# Swapping residues in a nanobody against a catechol 2,3-dioxygenase-like enzyme

The target was a catechol 2,3-dioxygenase-like lactoylglutathione lyase family enzyme.

Target sequence: MNSESSTPHVTPRLDLIGIVTSDMAASLAFYRRLGLVFEAGSEEAPHVETTLPGGLRVAFDTEDTLRSFMPGWQPPADSGRLGLAFHCGTSAGVDAVYEELVAAGYRSELKPFDAPWGQRYAVVLDPDGNGADLFA

Starting nanobody, numbered sequentially along the chain: EVQLVESGGGVVQPGGSLRLSCVASRIDYKLSMVAWYRQTPGNQRDWLATIAKNGRTFYADSVKGRFTVSRDNAKNTVYLQMNSLRPEDTALYYCRDFKDDYWGQGTLVTVSS

Predicted starting complex, target first:
Amino acid sequence: MNSESSTPHVTPRLDLIGIVTSDMAASLAFYRRLGLVFEAGSEEAPHVETTLPGGLRVAFDTEDTLRSFMPGWQPPADSGRLGLAFHCGTSAGVDAVYEELVAAGYRSELKPFDAPWGQRYAVVLDPDGNGADLFA
Amino acid sequence: EVQLVESGGGVVQPGGSLRLSCVASRIDYKLSMVAWYRQTPGNQRDWLATIAKNGRTFYADSVKGRFTVSRDNAKNTVYLQMNSLRPEDTALYYCRDFKDDYWGQGTLVTVSS
Repeated sequence: MNSESSTPHVTPRLDLIGIVTSDMAASLAFYRRLGLVFEAGSEEAPHVETTLPGGLRVAFDTEDTLRSFMPGWQPPADSGRLGLAFHCGTSAGVDAVYEELVAAGYRSELKPFDAPWGQRYAVVLDPDGNGADLFA
Repeated sequence: EVQLVESGGGVVQPGGSLRLSCVASRIDYKLSMVAWYRQTPGNQRDWLATIAKNGRTFYADSVKGRFTVSRDNAKNTVYLQMNSLRPEDTALYYCRDFKDDYWGQGTLVTVSS
């Protein structure tokens, strides 16, 4: 008999991170360049999910989808208090990914530099102004 | 041209505390990723702490647990709270914004018994 199943205690687990997008196609194009994988045809969907190694899901909802259950929602004026950081393997990898994103027209927040904490570091903004940190 | 402006330096006894502030000279310049450094005569500037726009922080080992960097984006201001000050913390303290590599002119902190 397994007595452990009788315990009422529940610890929540992080299962999904949701991102609201003003332009699904633009957001998916940006995050594909950072290694996220999306099925073909996802650009036209009002909700898109991808599962990372380890089972954590990242989801994108259009603003219309979000407003369908949060009427009156407005996008924040500044970047949020959360950021995503992508390890680029090497310092040269940080620079290469940064240059590819800027060449594709995405905005730079911080050009690549040798950070005093020992990493090569850069920041590019996604199409909605969310920061994506690139480091190694 | 933007200048950063530090303030809040002064004379304090060992074990004391000070809070430094960093602002931009132009109201239209938004601070981005801001770091604090310090310098003693004849030495290079030593990095102490950094805070990103979204509030992420990085600390040099020498100041972890004693110094806290923070920001108030509504006031466009970055702070350095320095606790448990020691005589070896005596230095000129600078802030730096990595976005365009702007620096301030520094504020003097003296820790004397």

However plausible they look, the structures and binding effects described here are all predictions, and none was measured.

## Trial 1: F58Y

The swap F58Y, in CDR2, left predicted affinity about level. Phe58 had rested against the target's Trp117 and Tyr121, whereas tyrosine kept only the Trp117 contact. The site apparently had room for a hydroxyl but little use for one, and the starting design remained the baseline.

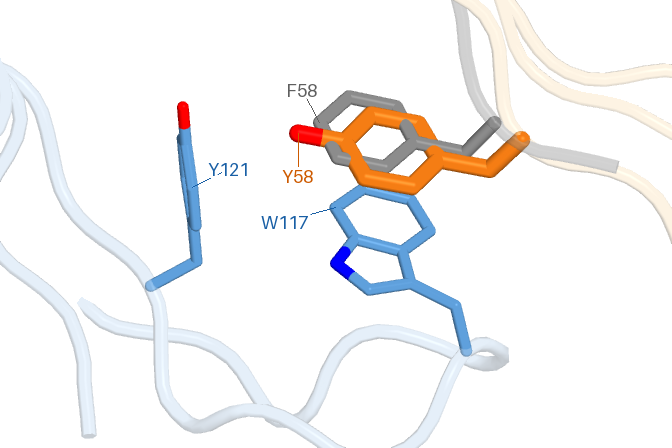
F58Y beside Trp117 and Tyr121, with the old side chain in gray, the new one in orange and target residues in blue. These views use one predicted model apiece and draw its polar contacts as dashes; a bond that most other predictions lack is treated as absent in the text.

## Trial 2: F98V

With F98V, in CDR3, predicted affinity fell sharply, and the swap was dropped. The Phe98 ring had covered a hydrophobic patch formed by the target's Phe113, Pro116 and Trp117. The variant could not be placed reliably on the target, probably because valine is too short to span that patch.

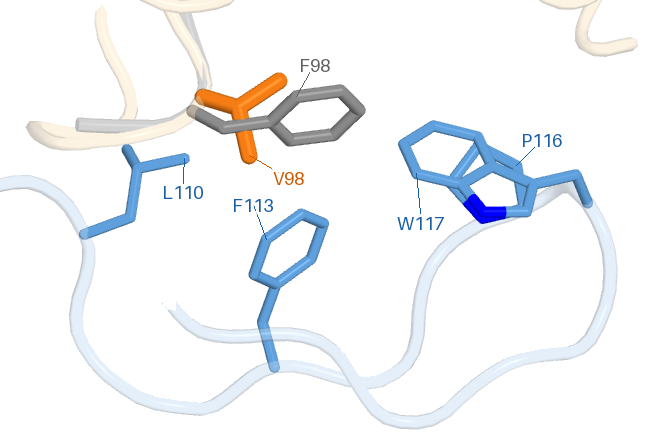
F98V overlaid on the baseline pose, with the target's Leu110, Phe113, Pro116 and Trp117.

## Trial 3: S32E

In CDR1, S32E was predicted to diminish binding greatly. Ser32 had formed a hydrogen bond with the target's Glu109, and glutamate would bring both extra length and a like charge to that spot. Repulsion is a reasonable guess, though no dependable complex emerged to show it. Serine stayed.

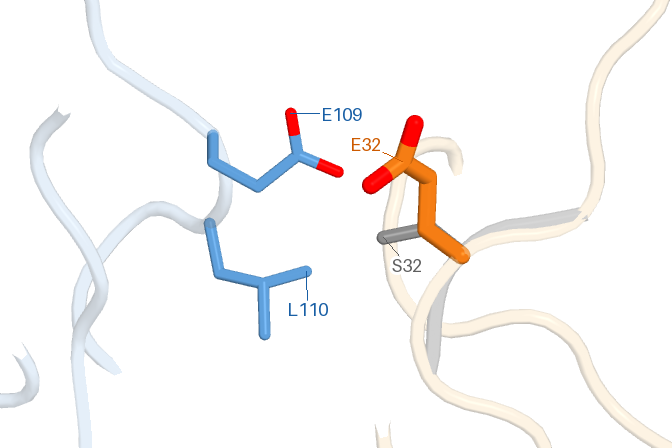
S32E superimposed on the baseline pose, next to the target's Glu109 and Leu110.

## Trial 4: F58D

F58D was far inferior by the score and was discarded. Where Phe58 had offered a nonpolar face to the target's Trp117 and Tyr121, the variant had no well-defined binding mode. Burying a carboxylate against aromatic rings would likely cost it its hydration and return little.

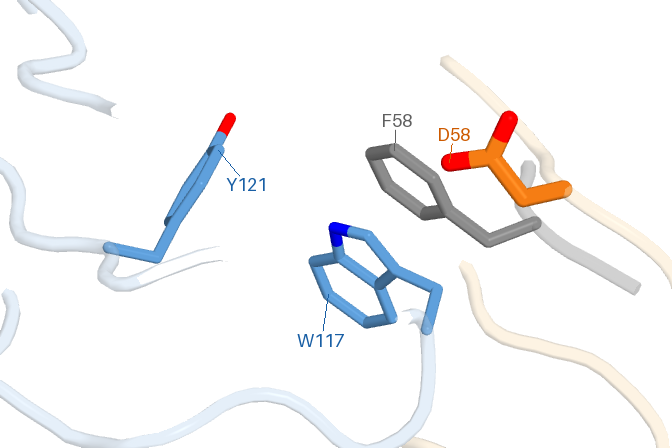
F58D with the target's Trp117 and Tyr121.

## Trial 5: F98Y and K99L

Predicted affinity decreased steeply when F98Y and K99L were made together in CDR3, so neither was kept. In the baseline, Phe98 sat on the hydrophobic patch, while Lys99 lay along the target's Leu110 and formed a salt bridge with its Glu109. The variant's position was uncertain. A buried hydroxyl or the missing positive charge could have been responsible, and this trial could not separate them.

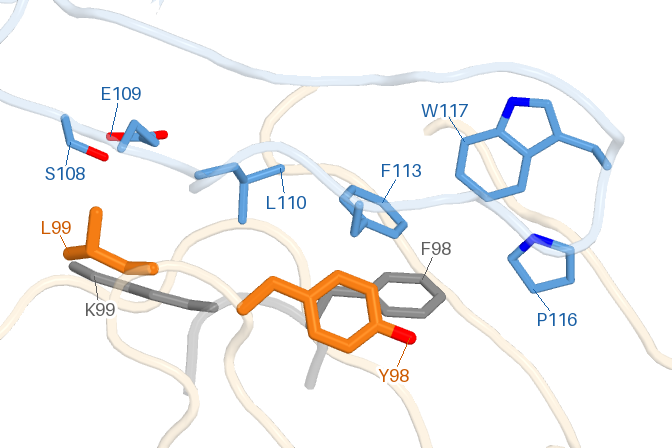
F98Y and K99L among the target's Glu109, Leu110, Phe113, Pro116 and Trp117.

## Trial 6: R56W

R56W, in CDR2, was predicted to make little difference to binding. Arg56 had formed a salt bridge with the target's Asp133 and a hydrogen bond with its Tyr121. Tryptophan gave up both and settled against the target's Gly83 and Ala85, so new packing seems to have offset the lost polar contacts. The baseline kept arginine.

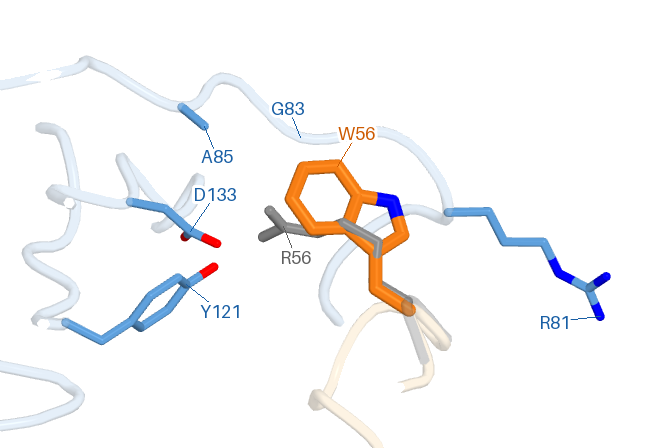
R56W with the target's Gly83, Ala85, Tyr121 and Asp133.

## Trial 7: R56G

Predicted affinity fell a long way with R56G, which was not retained. Glycine has nothing with which to reach the target's Asp133 or Tyr121, and no convincing complex was found. Taken with the tryptophan result, this suggests that the position needed a substantial side chain, charged or not. Glycine may also have loosened the loop.

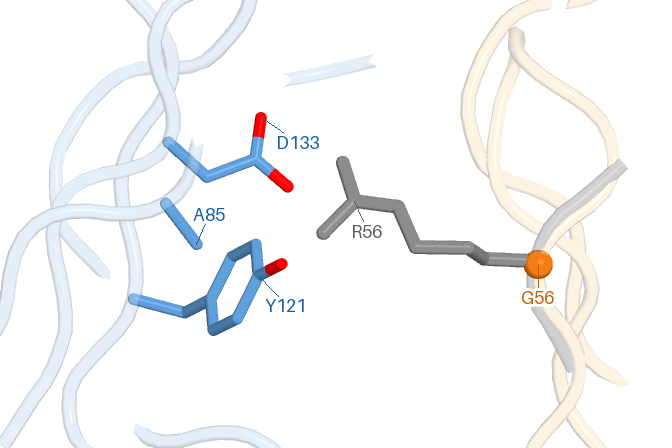
R56G placed on the baseline pose, near the target's Ala85, Tyr121 and Asp133.

## Trial 8: F58M

With F58M, predicted affinity rose, and this variant became the baseline. Methionine still lay against the target's Trp117 but lacked the phenylalanine's contact with Tyr121, so the contacts alone do not explain the gain. A flexible thioether chain may simply have fitted the indole better than a rigid ring did.

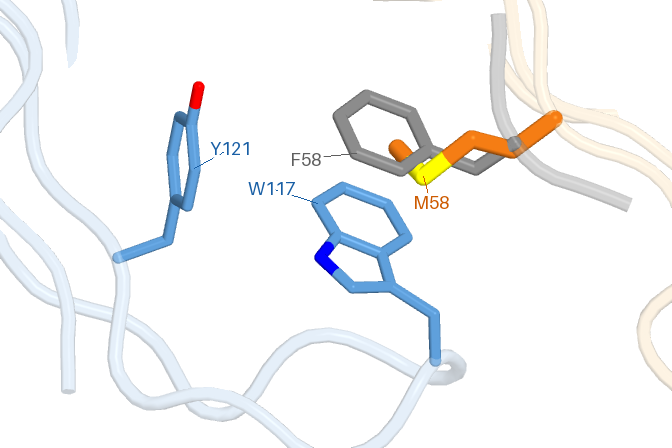
F58M alongside the target's Trp117 and Tyr121.

## Trial 9: S32W

S32W was predicted to diminish binding severely and was set aside. It replaced the small hydroxyl that bonded to the target's Glu109 with a bulky indole, and the nanobody no longer took up a clear position. Since tryptophan is neutral, charge could not be the whole story here. Crowding or loss of the hydrogen bond would fit both this swap and S32E.

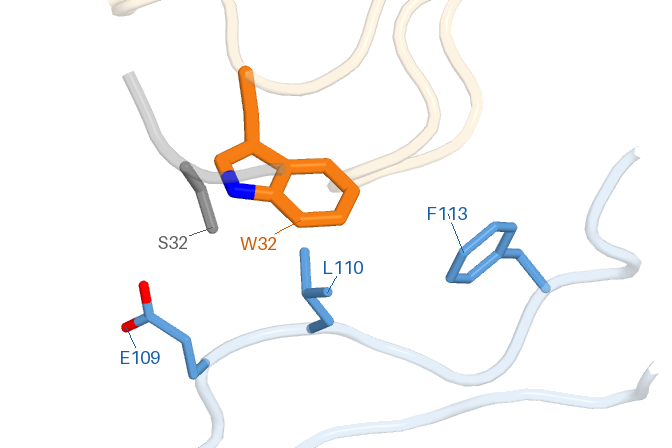
S32W with the target's Glu109, Leu110 and Phe113.

## Trial 10: M33Y and G55Y

Together, M33Y in CDR1 and G55Y in CDR2 were predicted to boost binding, and both entered the baseline. Met33 had touched the target's Leu110, Trp117 and Tyr121. Tyr33 kept Leu110, exchanged the two aromatic partners for Val123 and added a hydrogen bond to Asp133. Tyrosine suits such a site, where nonpolar surface leads up to a carboxylate.

Gly55 had made no lasting contact, whereas Tyr55 leaned on the target's Arg81. Elsewhere, the nanobody's Lys99 came off the target's Leu110 and recovered the salt bridge to Glu109 seen in the starting model. Both tyrosines made new contacts, and neither was tested alone, so the gain belongs to the pair.

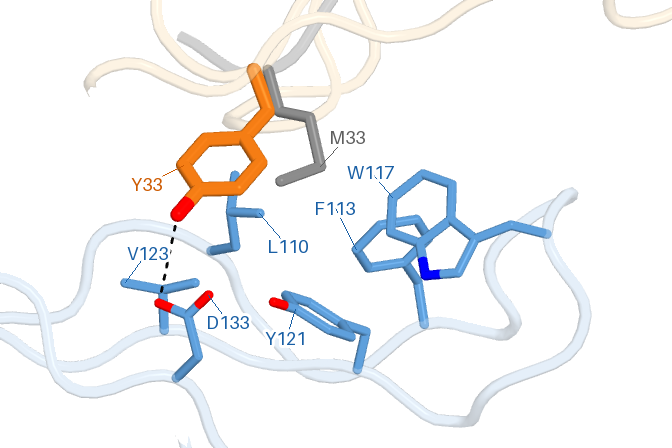
M33Y among the target's Leu110, Trp117, Tyr121, Val123 and Asp133.

## Trial 11: F98I

Predicted affinity decreased markedly with F98I, so phenylalanine was retained. Isoleucine reached the target's Leu110 and Phe113 but not Pro116 or Trp117, which the ring had covered. Two hydrogen bonds from CDR1 also disappeared, those of Ser32 to the target's Glu109 and of Tyr33 to its Asp133. The ring may therefore have helped to seat the neighbouring loop, a job that a branched aliphatic side chain did not do.

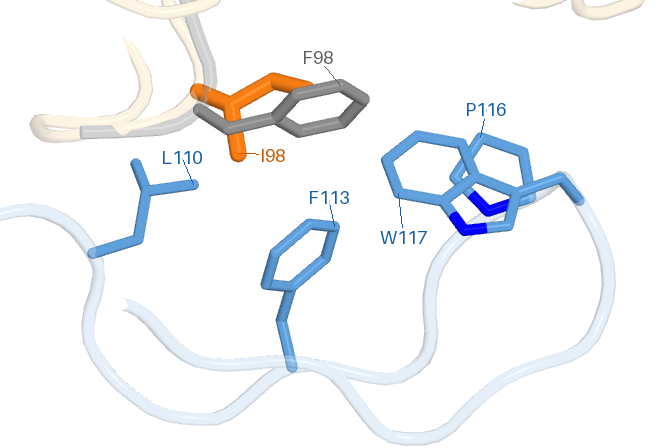
F98I against the target's Leu110, Phe113, Pro116 and Trp117.

## Trial 12: N54D

The CDR2 swap N54D was superior by the score and was carried forward. Asn54 had rested on the target's Arg81, while Asp54 only grazed the loop from Ser79 to Gly83. The clearer changes lay elsewhere: the nanobody's Tyr55 and framework Asn73 each gained a hydrogen bond to the target's Asp78, and Arg56 lost its bond to the target's Tyr121.

The benefit may thus have been indirect, through a shift in how CDR2 met this loop. A negative charge near the target's Arg81 could also have helped, but no salt bridge was seen between them.

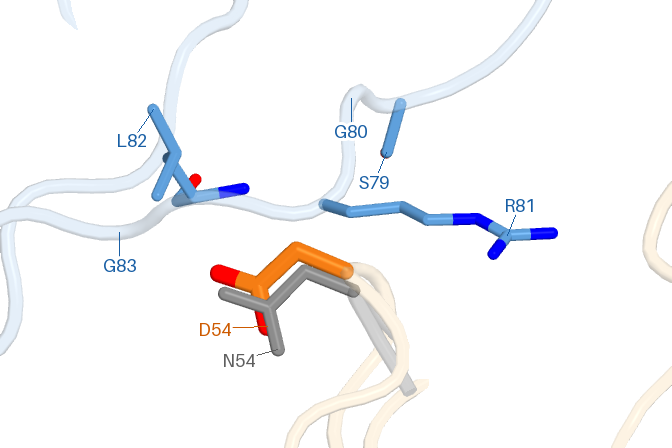
N54D beside the target's Ser79, Gly80, Arg81, Leu82 and Gly83.

## Trial 13: T50V

Predicted affinity held steady with T50V, in CDR2. Threonine and valine have nearly the same shape, and both lay against the target's Trp117, which suggests that the hydroxyl mattered little. Thr50 stayed in the baseline.

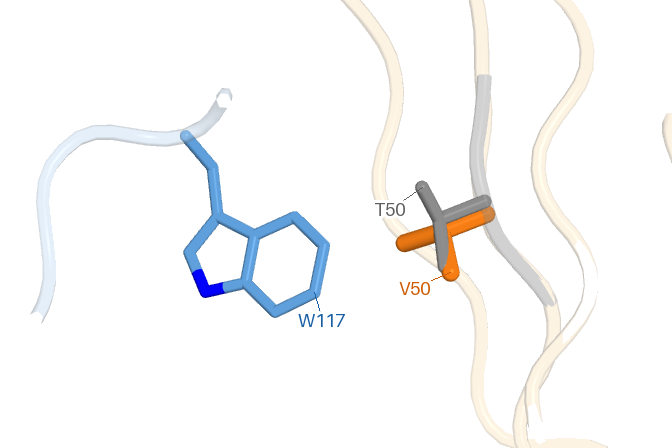
T50V next to the target's Trp117.

## Trial 14: S32R and D54L

The combination of S32R and D54L was greatly inferior by the score, and both swaps were dropped. Ser32 had bonded to the target's Glu109 and Asp54 had skimmed its Ser79 to Gly83 loop, but the variant gave no trustworthy arrangement to compare. Arginine might look a natural partner for glutamate, yet its bulk could have been a problem, as suspected for the earlier replacements of Ser32. The leucine could equally have contributed.

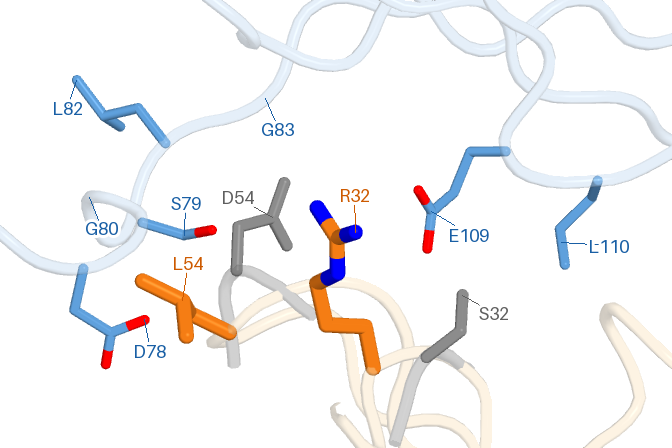
S32R and D54L overlaid on the baseline pose, with the target's Asp78, Ser79, Gly80, Leu82, Gly83, Glu109 and Leu110.

## Trial 15: Y33I and F98V

When Y33I and F98V were combined, predicted affinity fell heavily, and the baseline stood. Tyr33 had contacted the target's Leu110, Val123 and Asp133, while Phe98 by now spanned its Leu110, Phe113, Pro116 and Trp117. With both rings replaced by shorter branched chains, the complex could not be modelled with any certainty. F98V had been very damaging alone in the starting design, so the cost of Y33I remains unknown.

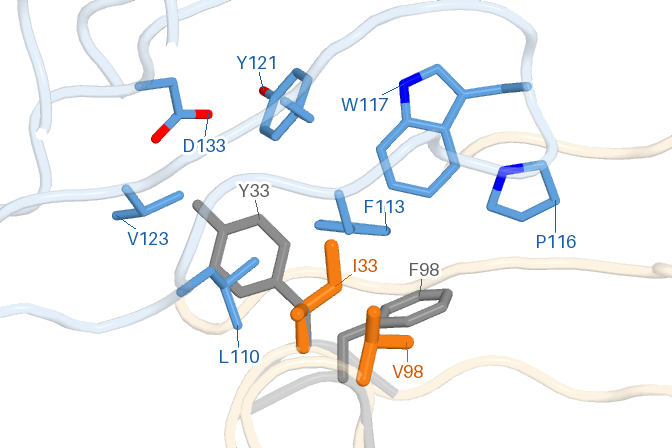
Y33I and F98V superimposed on the baseline pose, with the target's Leu110, Phe113, Pro116, Trp117, Val123 and Asp133.

## Trial 16: M58I

M58I was roughly equivalent by the score, and methionine was kept. Isoleucine preserved the contact with the target's Trp117. This argues against a special role for the sulfur and suggests that a medium-sized, nonaromatic hydrophobic side chain was what suited the position.

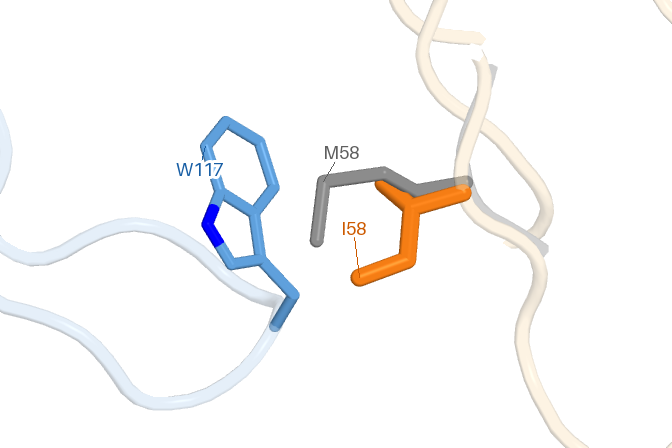
M58I beside the target's Trp117.

## Trial 17: S32V

S32V brought a large decrease in predicted affinity and was not adopted. Valine still touched the target's Glu109 but could not hydrogen-bond to it. The nanobody also lost the bond from Tyr33 to the target's Asp133, and those from Tyr55 and Asn73 to its Asp78. Even a modest nonpolar replacement for serine seems to have disturbed the fit well beyond its own site.

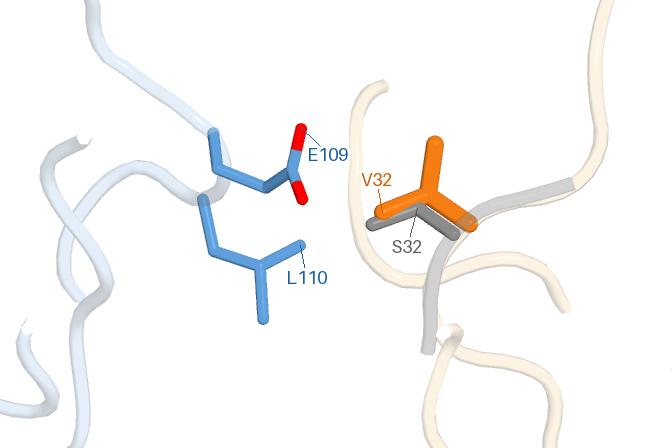
S32V with the target's Glu109 and Leu110.

## The final design and what the target wants

The best design was the one from trial 12, carrying M33Y, N54D, G55Y and F58M. Its predicted affinity was far above that of the starting nanobody, and its interface was modelled with confidence.

Final sequence: EVQLVESGGGVVQPGGSLRLSCVASRIDYKLSYVAWYRQTPGNQRDWLATIAKDYRTMYADSVKGRFTVSRDNAKNTVYLQMNSLRPEDTALYYCRDFKDDYWGQGTLVTVSS

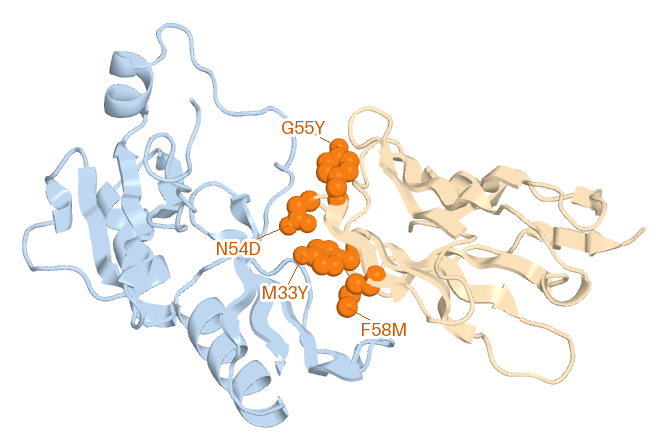
The final complex, with the target in pale blue, the nanobody in pale orange and the side chains that differ from the start as orange spheres.

The predictions favor a binder that covers the target's hydrophobic patch of Leu110, Phe113, Pro116 and Trp117. Phenylalanine at binder position 98 spanned it, supported by framework Trp47, which was never varied. Against the target's Trp117, position 50 accepted threonine or valine, and position 58 did best with methionine or isoleucine.

Around that patch, they favor polar partners for the target's acidic residues. Its Glu109 was met by the binder's small Ser32 and by Lys53 and Lys99, its Asp133 by Tyr33 and Arg56, and its Asp78 by Tyr55 and Asn73. The two tyrosines were favored as a pair, and aspartate was preferred to asparagine at position 54 despite little direct contact. Position 56 appeared to need a large side chain, with tryptophan serving about as well as arginine.

The predictions argue against replacing the binder's Phe98 with a branched aliphatic residue, putting a larger side chain in place of Ser32, placing a carboxylate at position 58, or cutting position 56 back to glycine.